Biochemist: The target is an M15 family metallopeptidase from Niabella: MTDNEVLAIYGSPGNTNNFTQILAPFPLVIAWDKNVLVQKLTCHKKIAQPLLNVLKDLLSTYGKKRLRELHIDYYGGLYNLRKMRGSATRWSRHSWAIAIDLDPERNLLREDHTTARFARSEYKPMIDIFYRHGFVGYGPEQDYDWMHFEIGI

The starting binder is a nanobody: QVQLVESGGGSVQAGGSLRLSCAASGKISIFSVLGWFRQAPGKEREGVAALKRFRRKTYYADSVKGRFTVSLDNAKNTVYLQMNSLKPEDTALYYCAAAGYVLGDVLDVEKYAYWGQGTQVTVSA

Structure prediction before any mutation:
Amino acid sequence: MTDNEVLAIYGSPGNTNNFTQILAPFPLVIAWDKNVLVQKLTCHKKIAQPLLNVLKDLLSTYGKKRLRELHIDYYGGLYNLRKMRGSATRWSRHSWAIAIDLDPERNLLREDHTTARFARSEYKPMIDIFYRHGFVGYGPEQDYDWMHFEIGI
Amino acid sequence: QVQLVESGGGSVQAGGSLRLSCAASGKISIFSVLGWFRQAPGKEREGVAALKRFRRKTYYADSVKGRFTVSLDNAKNTVYLQMNSLKPEDTALYYCAAAGYVLGDVLDVEKYAYWGQGTQVTVSA
């Protein structure tokens, strides 16, 4: 999706009237405070069901034990009102609460497929699950920011 | 189940134009990459053009850059290939293809799981 398409479908960035909470089917680890779990996630109303479906399919495909071992349950953030890094004019997709970061510690912003964890073959089912529910990953699309998944429909 | 059906093939003289269409029977939105491939007699199938839904990025084989344009009409669930300045070497069976996503080369035939049956393009000298 282009930035103009996002504005047309999801409205203004930072408009919390467009947000809702979903209950994830498993607890996620806060990636910046690993002793803290979160299960209620705030997202744009229009991605609530697709995102919940992603999380359900992740659980059914991997199970809780394997999700933890792979760090797929490491929550890196969802809503964050801010500009894209290196841009004065473009909003981060997190500003609409339509993007989720997973496991930022092992998928640093500038890592490419040779070093990012999510580029490894054991994560292909996770990437397939996101795409099946209408998301895209910056990793598969740009080969950087492998932590980032956003709505693409 | 998604089916892909190509149309718009035919015969033209060198320098002519054709527009190929690829209609999908199901939701084409589940595919992040849509591509056009071709196979000339005695040759392997090769990538011609592809479109990623992500930012509407387009990709072209060097042999067709500047002459061919890939586009998508979401409302009609159809991907197009506009072929201009056609050459005899563009003669081939043209296939539409789709993938959920592609890591690496988007013109790699092995990355695509969904294929149409093909439409013939013949360019005479």

Structural biologist: All the structures and changes in binding here come from computation, not measurement.

Biochemist: Numbering sequentially along each chain, what does Arg55→Ser in the binder's CDR2 do?

Structural biologist: Predicted affinity decreases relative to the starting design, which remains our reference. Arg55 lies near the target's Arg90 and Arg93, so removing its positive charge might be expected to relieve repulsion. Yet the serine variant has no reliable placement on the target, and the contacts don't explain why.

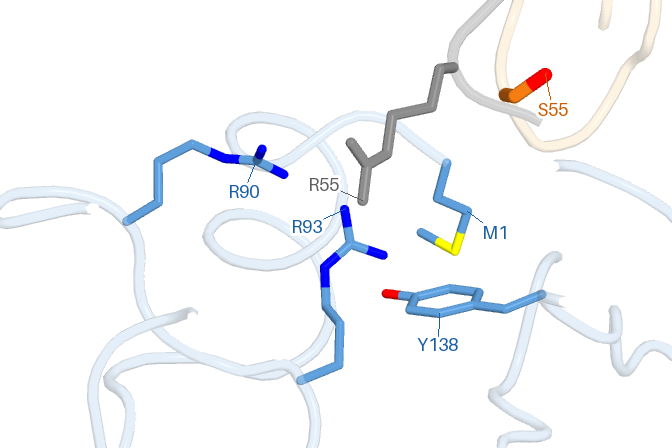
Arg55→Ser laid onto the reference pose, with the old side chain in gray, the new one in orange, and target residues Met1, Arg90, Arg93 and Tyr138 in blue. Only one of the repeated predictions is pictured each time, with dashes for its possible hydrogen bonds; a bond that most other predictions lack is treated as absent in the text.

Biochemist: What about Leu103→Tyr, in CDR3?

Structural biologist: That variant underperforms in silico. Leu103 rests against the target's Pro140 and Trp146, a nonpolar surface suited to an aliphatic side chain. With tyrosine, the binding mode becomes uncertain. My inference is that its long, rigid ring is too bulky for this spot.

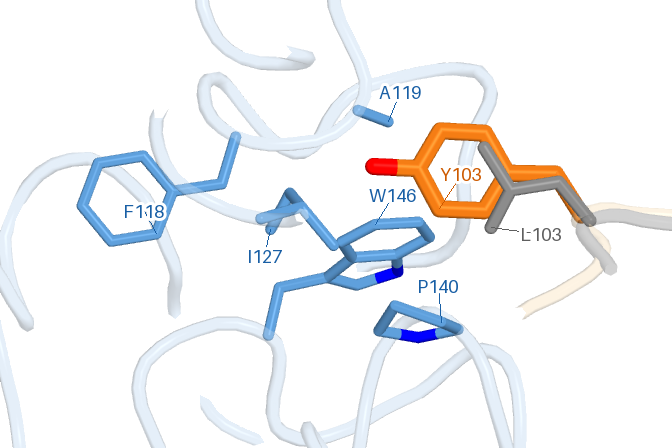
Leu103→Tyr, with target residues including Ile127, Pro140 and Trp146.

Biochemist: And Gly100→Asn, in the same loop?

Structural biologist: Predicted affinity is essentially unchanged, so the reference keeps glycine. Gly100 only grazes the target's Tyr131, and asparagine does likewise. The added polar amide apparently finds no useful partner.

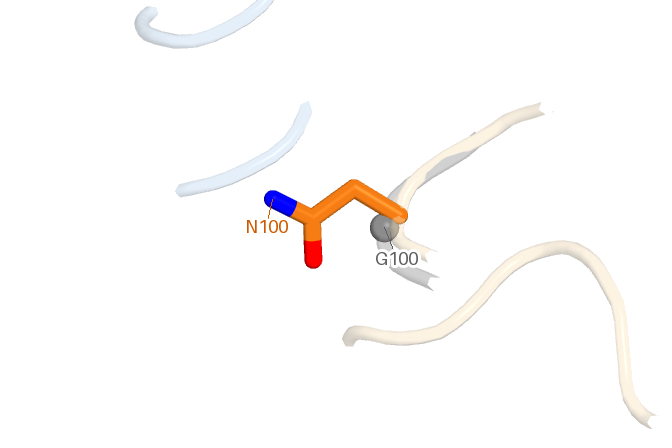
Gly100→Asn, with no target residue near enough to be drawn.

Biochemist: Next door, how does Tyr101→Ile fare?

Structural biologist: It is less likely to bind, by the model. Tyr101 lies against Ile127, Asp128 and Tyr131 on a target helix, touches Pro140 as well, and hydrogen-bonds to Asp128. Isoleucine is hydrophobic but shorter, with neither a flat ring nor a hydroxyl. Those losses may be why this variant cannot be placed with confidence.

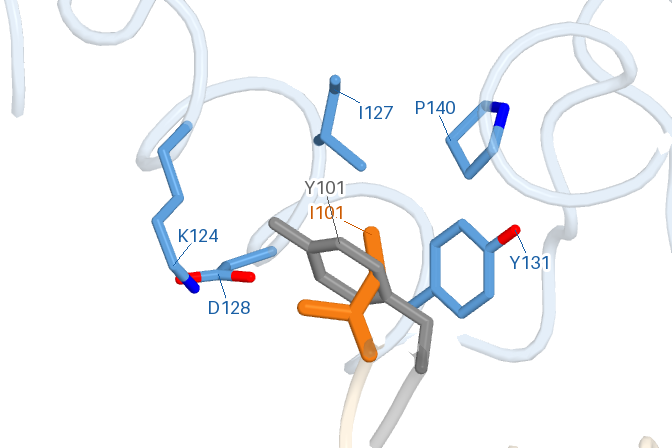
Tyr101→Ile among target residues Lys124, Ile127, Asp128, Tyr131 and Pro140.

Biochemist: What happens with a polar side chain there, Tyr101→Gln?

Structural biologist: Predicted affinity is lower than the reference's. Glutamine can form hydrogen bonds, but no dependable complex emerges. It probably cannot reproduce the way tyrosine reaches the target's Asp128 while covering the nonpolar surface of Ile127, Tyr131 and Pro140.

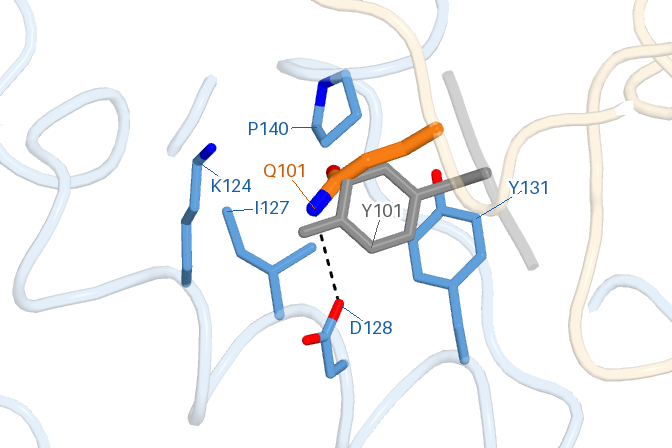
Tyr101→Gln beside Lys124, Ile127, Asp128, Tyr131 and Pro140 of the target.

Biochemist: Over in CDR1, what comes of Ser32→Ala?

Structural biologist: The swap lowers predicted affinity. Ser32 touches the target's Tyr131, whereas the alanine variant has no well-defined position on the target. Trimming an already small side chain may take away useful contact, though that is a tentative reading.

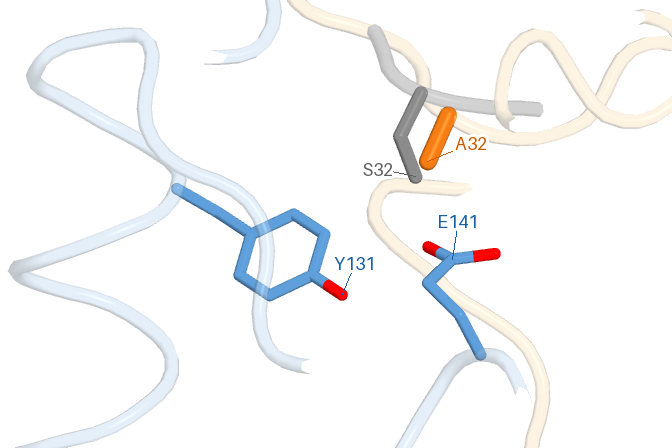
Ser32→Ala, shown with the target's Tyr131 and Glu141.

Biochemist: Back in CDR3, how does Leu103→Val compare?

Structural biologist: Predicted affinity increases, and this variant becomes the reference. Valine meets the same target residues as leucine, Pro140 and Trp146, with a shorter side chain. Taken with the tyrosine result, that suggests a site suited to something compact and nonpolar.

Contacts also shift elsewhere. The binder's Ser32 gains a hydrogen bond to target Glu141. The binder's Lys52 trades its salt bridge with Glu141 for a hydrogen bond to the backbone of Pro140, and binder Arg56 loses its salt bridge with target Glu5. The benefit may therefore come partly from the whole nanobody settling differently.

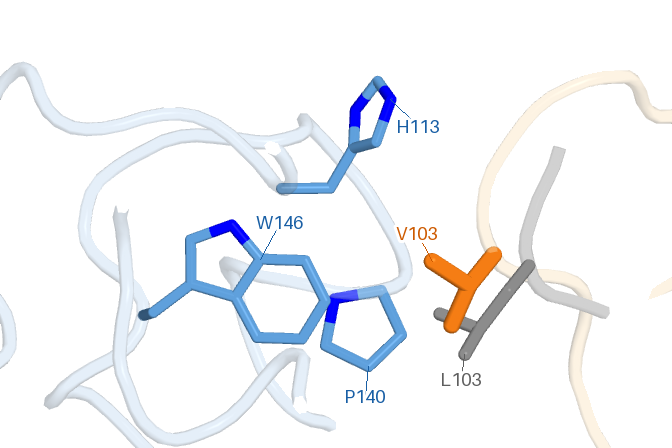
Leu103→Val, with target residues His113, Pro140 and Trp146.

Biochemist: With Val103 carried forward, what does Tyr101→Phe do?

Structural biologist: Predicted affinity decreases sharply. Phenylalanine keeps the ring that lies against the target's Ile127, Tyr131 and Pro140, yet the variant lacks a trustworthy pose. Only the hydroxyl is removed, which points to that group as important, plausibly through the hydrogen bond to target Asp128.

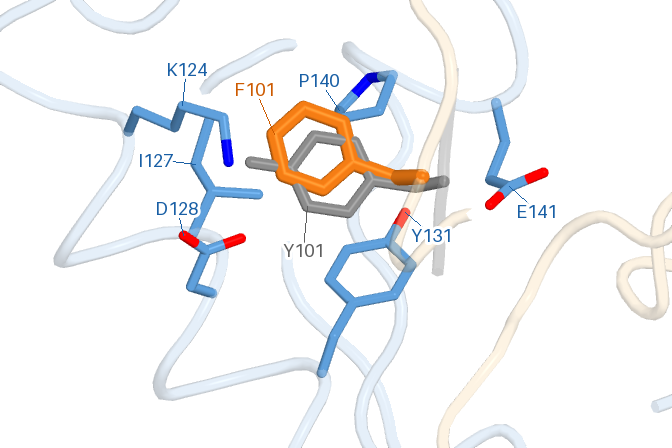
Tyr101→Phe amid target residues including Ile127, Asp128, Tyr131 and Pro140.

Biochemist: And adding a hydroxyl in CDR2, with Phe54→Tyr?

Structural biologist: This one underperforms the reference in silico. Phe54 nestles against the target's Val136, Tyr138, Glu141 and Gln142. Tyrosine keeps Val136 and Glu141, picks up target Glu150 and Gly152, and hydrogen-bonds to Arg93 and Glu150, but leaves Tyr138 and Gln142.

Elsewhere, the binder's Lys52 comes against Glu141, while its Ser32 and Tyr101 lose their hydrogen bonds to Glu141 and Asp128, respectively. The new bonds seem not to repay the disruption of the existing interface.

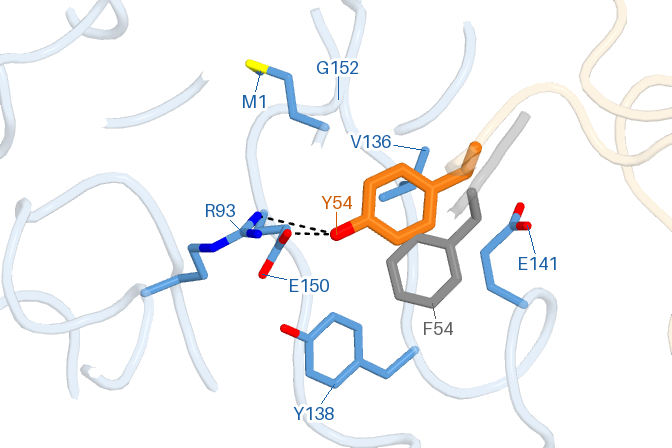
Phe54→Tyr, with target residues including Arg93, Val136, Tyr138, Glu141, Glu150 and Gly152.

Biochemist: What about a positive charge in CDR3, Tyr101→Lys?

Structural biologist: By the model, that variant is far less likely to bind. Lysine could in principle pair with the target's Asp128, but no convincing arrangement appears. A flexible, charged chain is probably a poor substitute for tyrosine's ring against target Ile127, Tyr131 and Pro140.

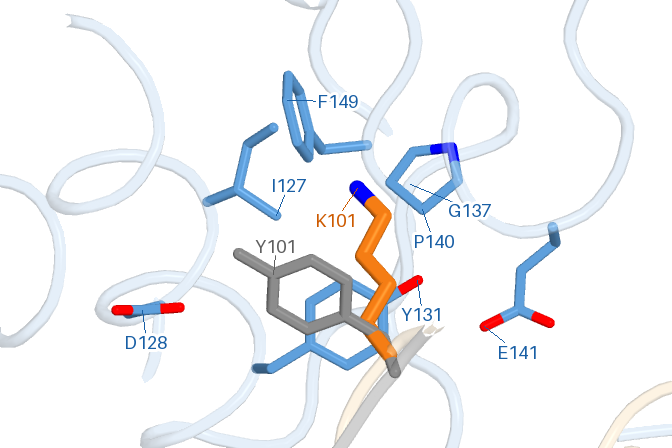
Tyr101→Lys laid onto the reference pose, near target residues including Ile127, Asp128, Tyr131 and Pro140.

Biochemist: How does Tyr101→Ile do now that the reference contains Val103?

Structural biologist: Its predicted affinity is much lower. Tyrosine's fit against the target helix and its bond to Asp128 again give way to an uncertain pose. Isoleucine falls short in both backgrounds, so hydrophobicity alone appears insufficient here.

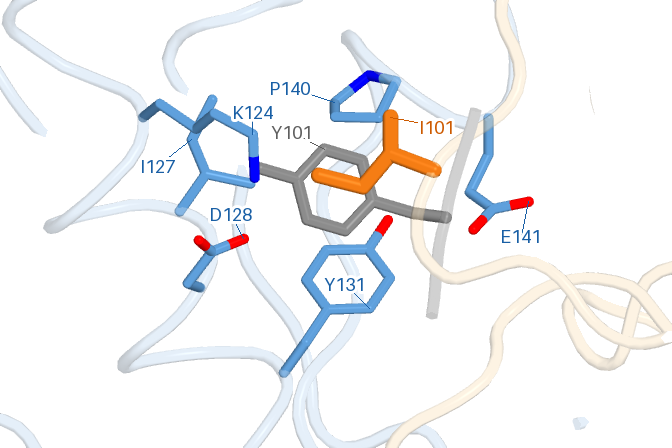
Tyr101→Ile, with the target's Lys124, Ile127, Asp128, Tyr131, Pro140 and Glu141.

Biochemist: And Arg55→Thr, in CDR2?

Structural biologist: There is a large decrease in predicted affinity. In the reference, Arg55 still sits near the target's positively charged Arg90 and Arg93, but threonine, like serine, leaves the complex unresolved. Arginine may offer a reach that short hydroxyl side chains lack, although these contacts don't account for the result.

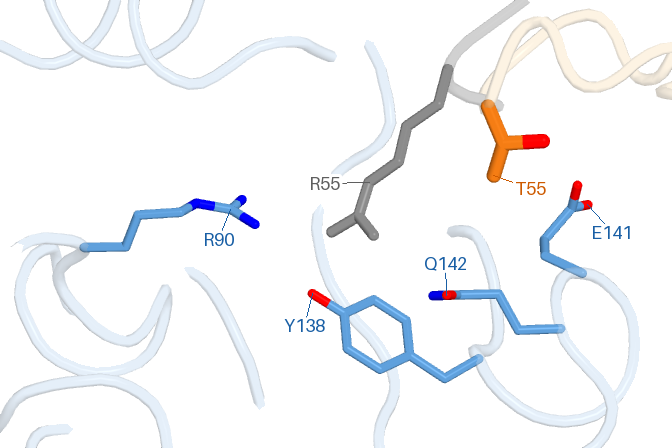
Arg55→Thr near target residues Arg90, Tyr138, Glu141 and Gln142.

Biochemist: What is the effect of Gly100→Leu, in CDR3?

Structural biologist: It outperforms the reference in silico, so Leu100 is carried forward with Val103. Where glycine merely brushes the target's Tyr131, leucine lies against both Tyr131 and Arg132. An aromatic ring and the aliphatic stem of an arginine both offer surface for a nonpolar side chain. That could explain why leucine helps while the similarly sized but polar asparagine makes no real difference.

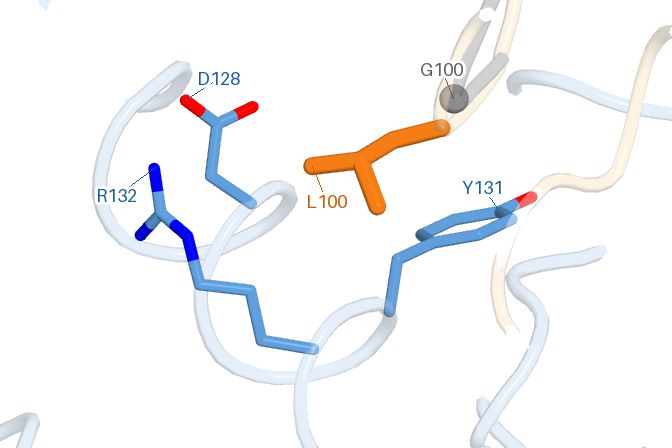
Gly100→Leu alongside the target's Asp128, Tyr131 and Arg132.

Biochemist: How about Ser32→Trp, in CDR1?

Structural biologist: Predicted affinity is higher, and Trp32 joins the reference. Serine touches the target's Tyr131 and hydrogen-bonds to Glu141. Tryptophan gives up that bond, keeps Tyr131, and extends to target Val136 and Gly152. The broad indole ring presumably buries enough surface to outweigh the lost bond, which also fits the decline with the smaller alanine.

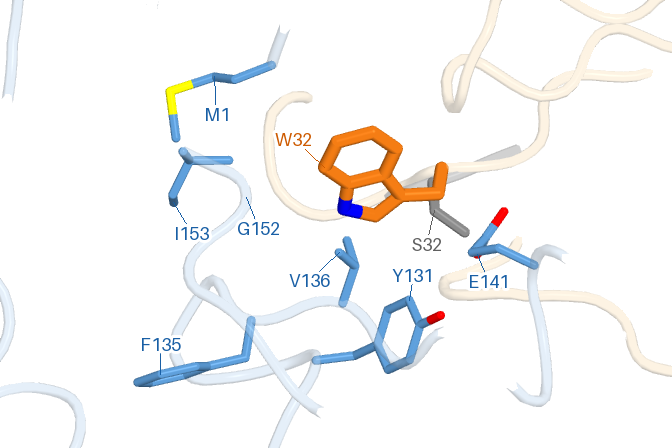
Ser32→Trp, with target residues including Tyr131, Val136, Glu141 and Gly152.

Biochemist: What does Phe54→His do in that background?

Structural biologist: It underperforms by a wide margin in silico. Phe54 now contacts the target's Tyr138, Glu141 and Gln142, and histidine retains only Glu141. Its smaller, more polar ring seems unable to span the patch. Both histidine and tyrosine lose Tyr138 and Gln142, suggesting that those contacts matter.

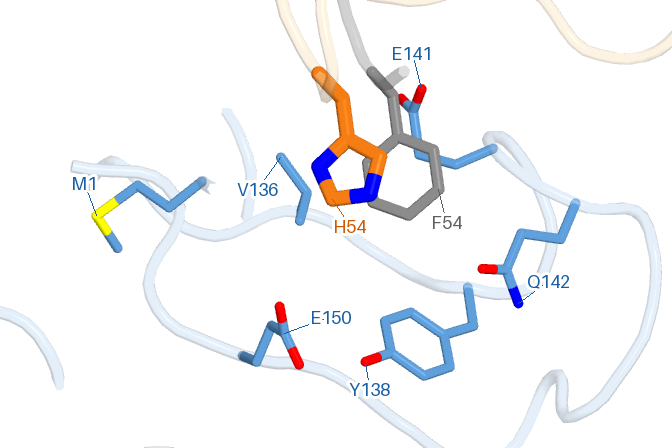
Phe54→His among target residues including Val136, Tyr138, Glu141 and Gln142.

Biochemist: And Glu110→Ser, farther along CDR3?

Structural biologist: Predicted affinity stays about level, and the swap is not kept. Neither glutamate nor serine makes a consistent contact with the target, so the charge here probably matters little to the interface.

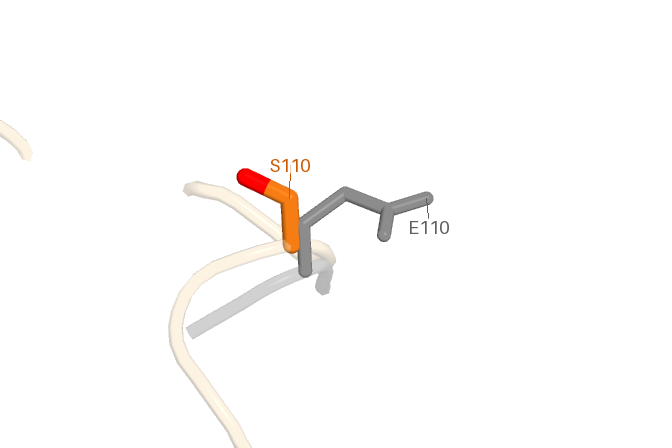
Glu110→Ser, with no target residue close enough to show.

Biochemist: Which design comes out best overall?

Structural biologist: The one carrying Ser32→Trp/Gly100→Leu/Leu103→Val. Its predicted affinity is far higher than the starting design's, and its interface is modelled with confidence. Its sequence is: QVQLVESGGGSVQAGGSLRLSCAASGKISIFWVLGWFRQAPGKEREGVAALKRFRRKTYYADSVKGRFTVSLDNAKNTVYLQMNSLKPEDTALYYCAAALYVVGDVLDVEKYAYWGQGTQVTVSA

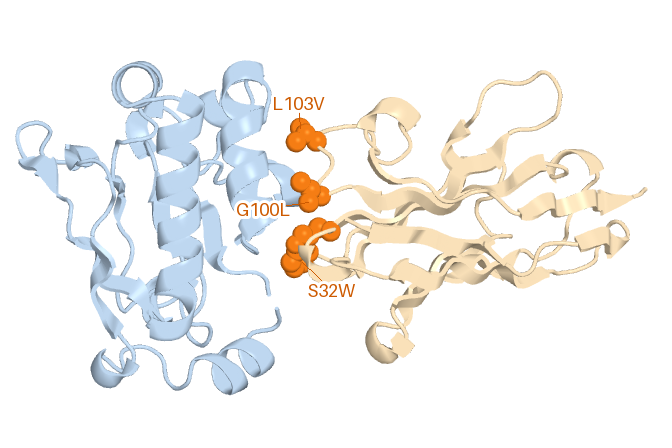
The whole final complex, with the target in pale blue, the binder in pale orange, and side chains that differ from the start as orange spheres.

Biochemist: So what does this target want from a binder?

Structural biologist: The predictions favor well-fitted aromatic and aliphatic side chains, supported by specific hydrogen bonds. In CDR3, they favor tyrosine at 101, with its ring against the target's Ile127, Tyr131 and Pro140 and a hydrogen bond to Asp128. Around it, they prefer a nonpolar leucine at 100 for target Tyr131 and Arg132, and a compact valine at 103 for target Pro140 and Trp146. In CDR1, a large tryptophan at 32 covers target Tyr131, Val136 and Gly152.

In CDR2, they favor phenylalanine at 54 against the target's Tyr138, Glu141 and Gln142. The binder's Lys52 bonds to the backbone of target Pro140, though no swap tests it. Its Arg55 hydrogen-bonds to target Gln142 in the final model and looks worth keeping, despite the like charges nearby in earlier models.

The predictions argue against replacing the binder's Tyr101, even with phenylalanine, and against alanine at 32, tyrosine or histidine at 54, short hydroxyl side chains at 55, and a bulky ring at 103. They favor adding bulk where small residues leave target surface uncovered, as at 32 and 100, while preserving the contacts of Phe54 and Tyr101.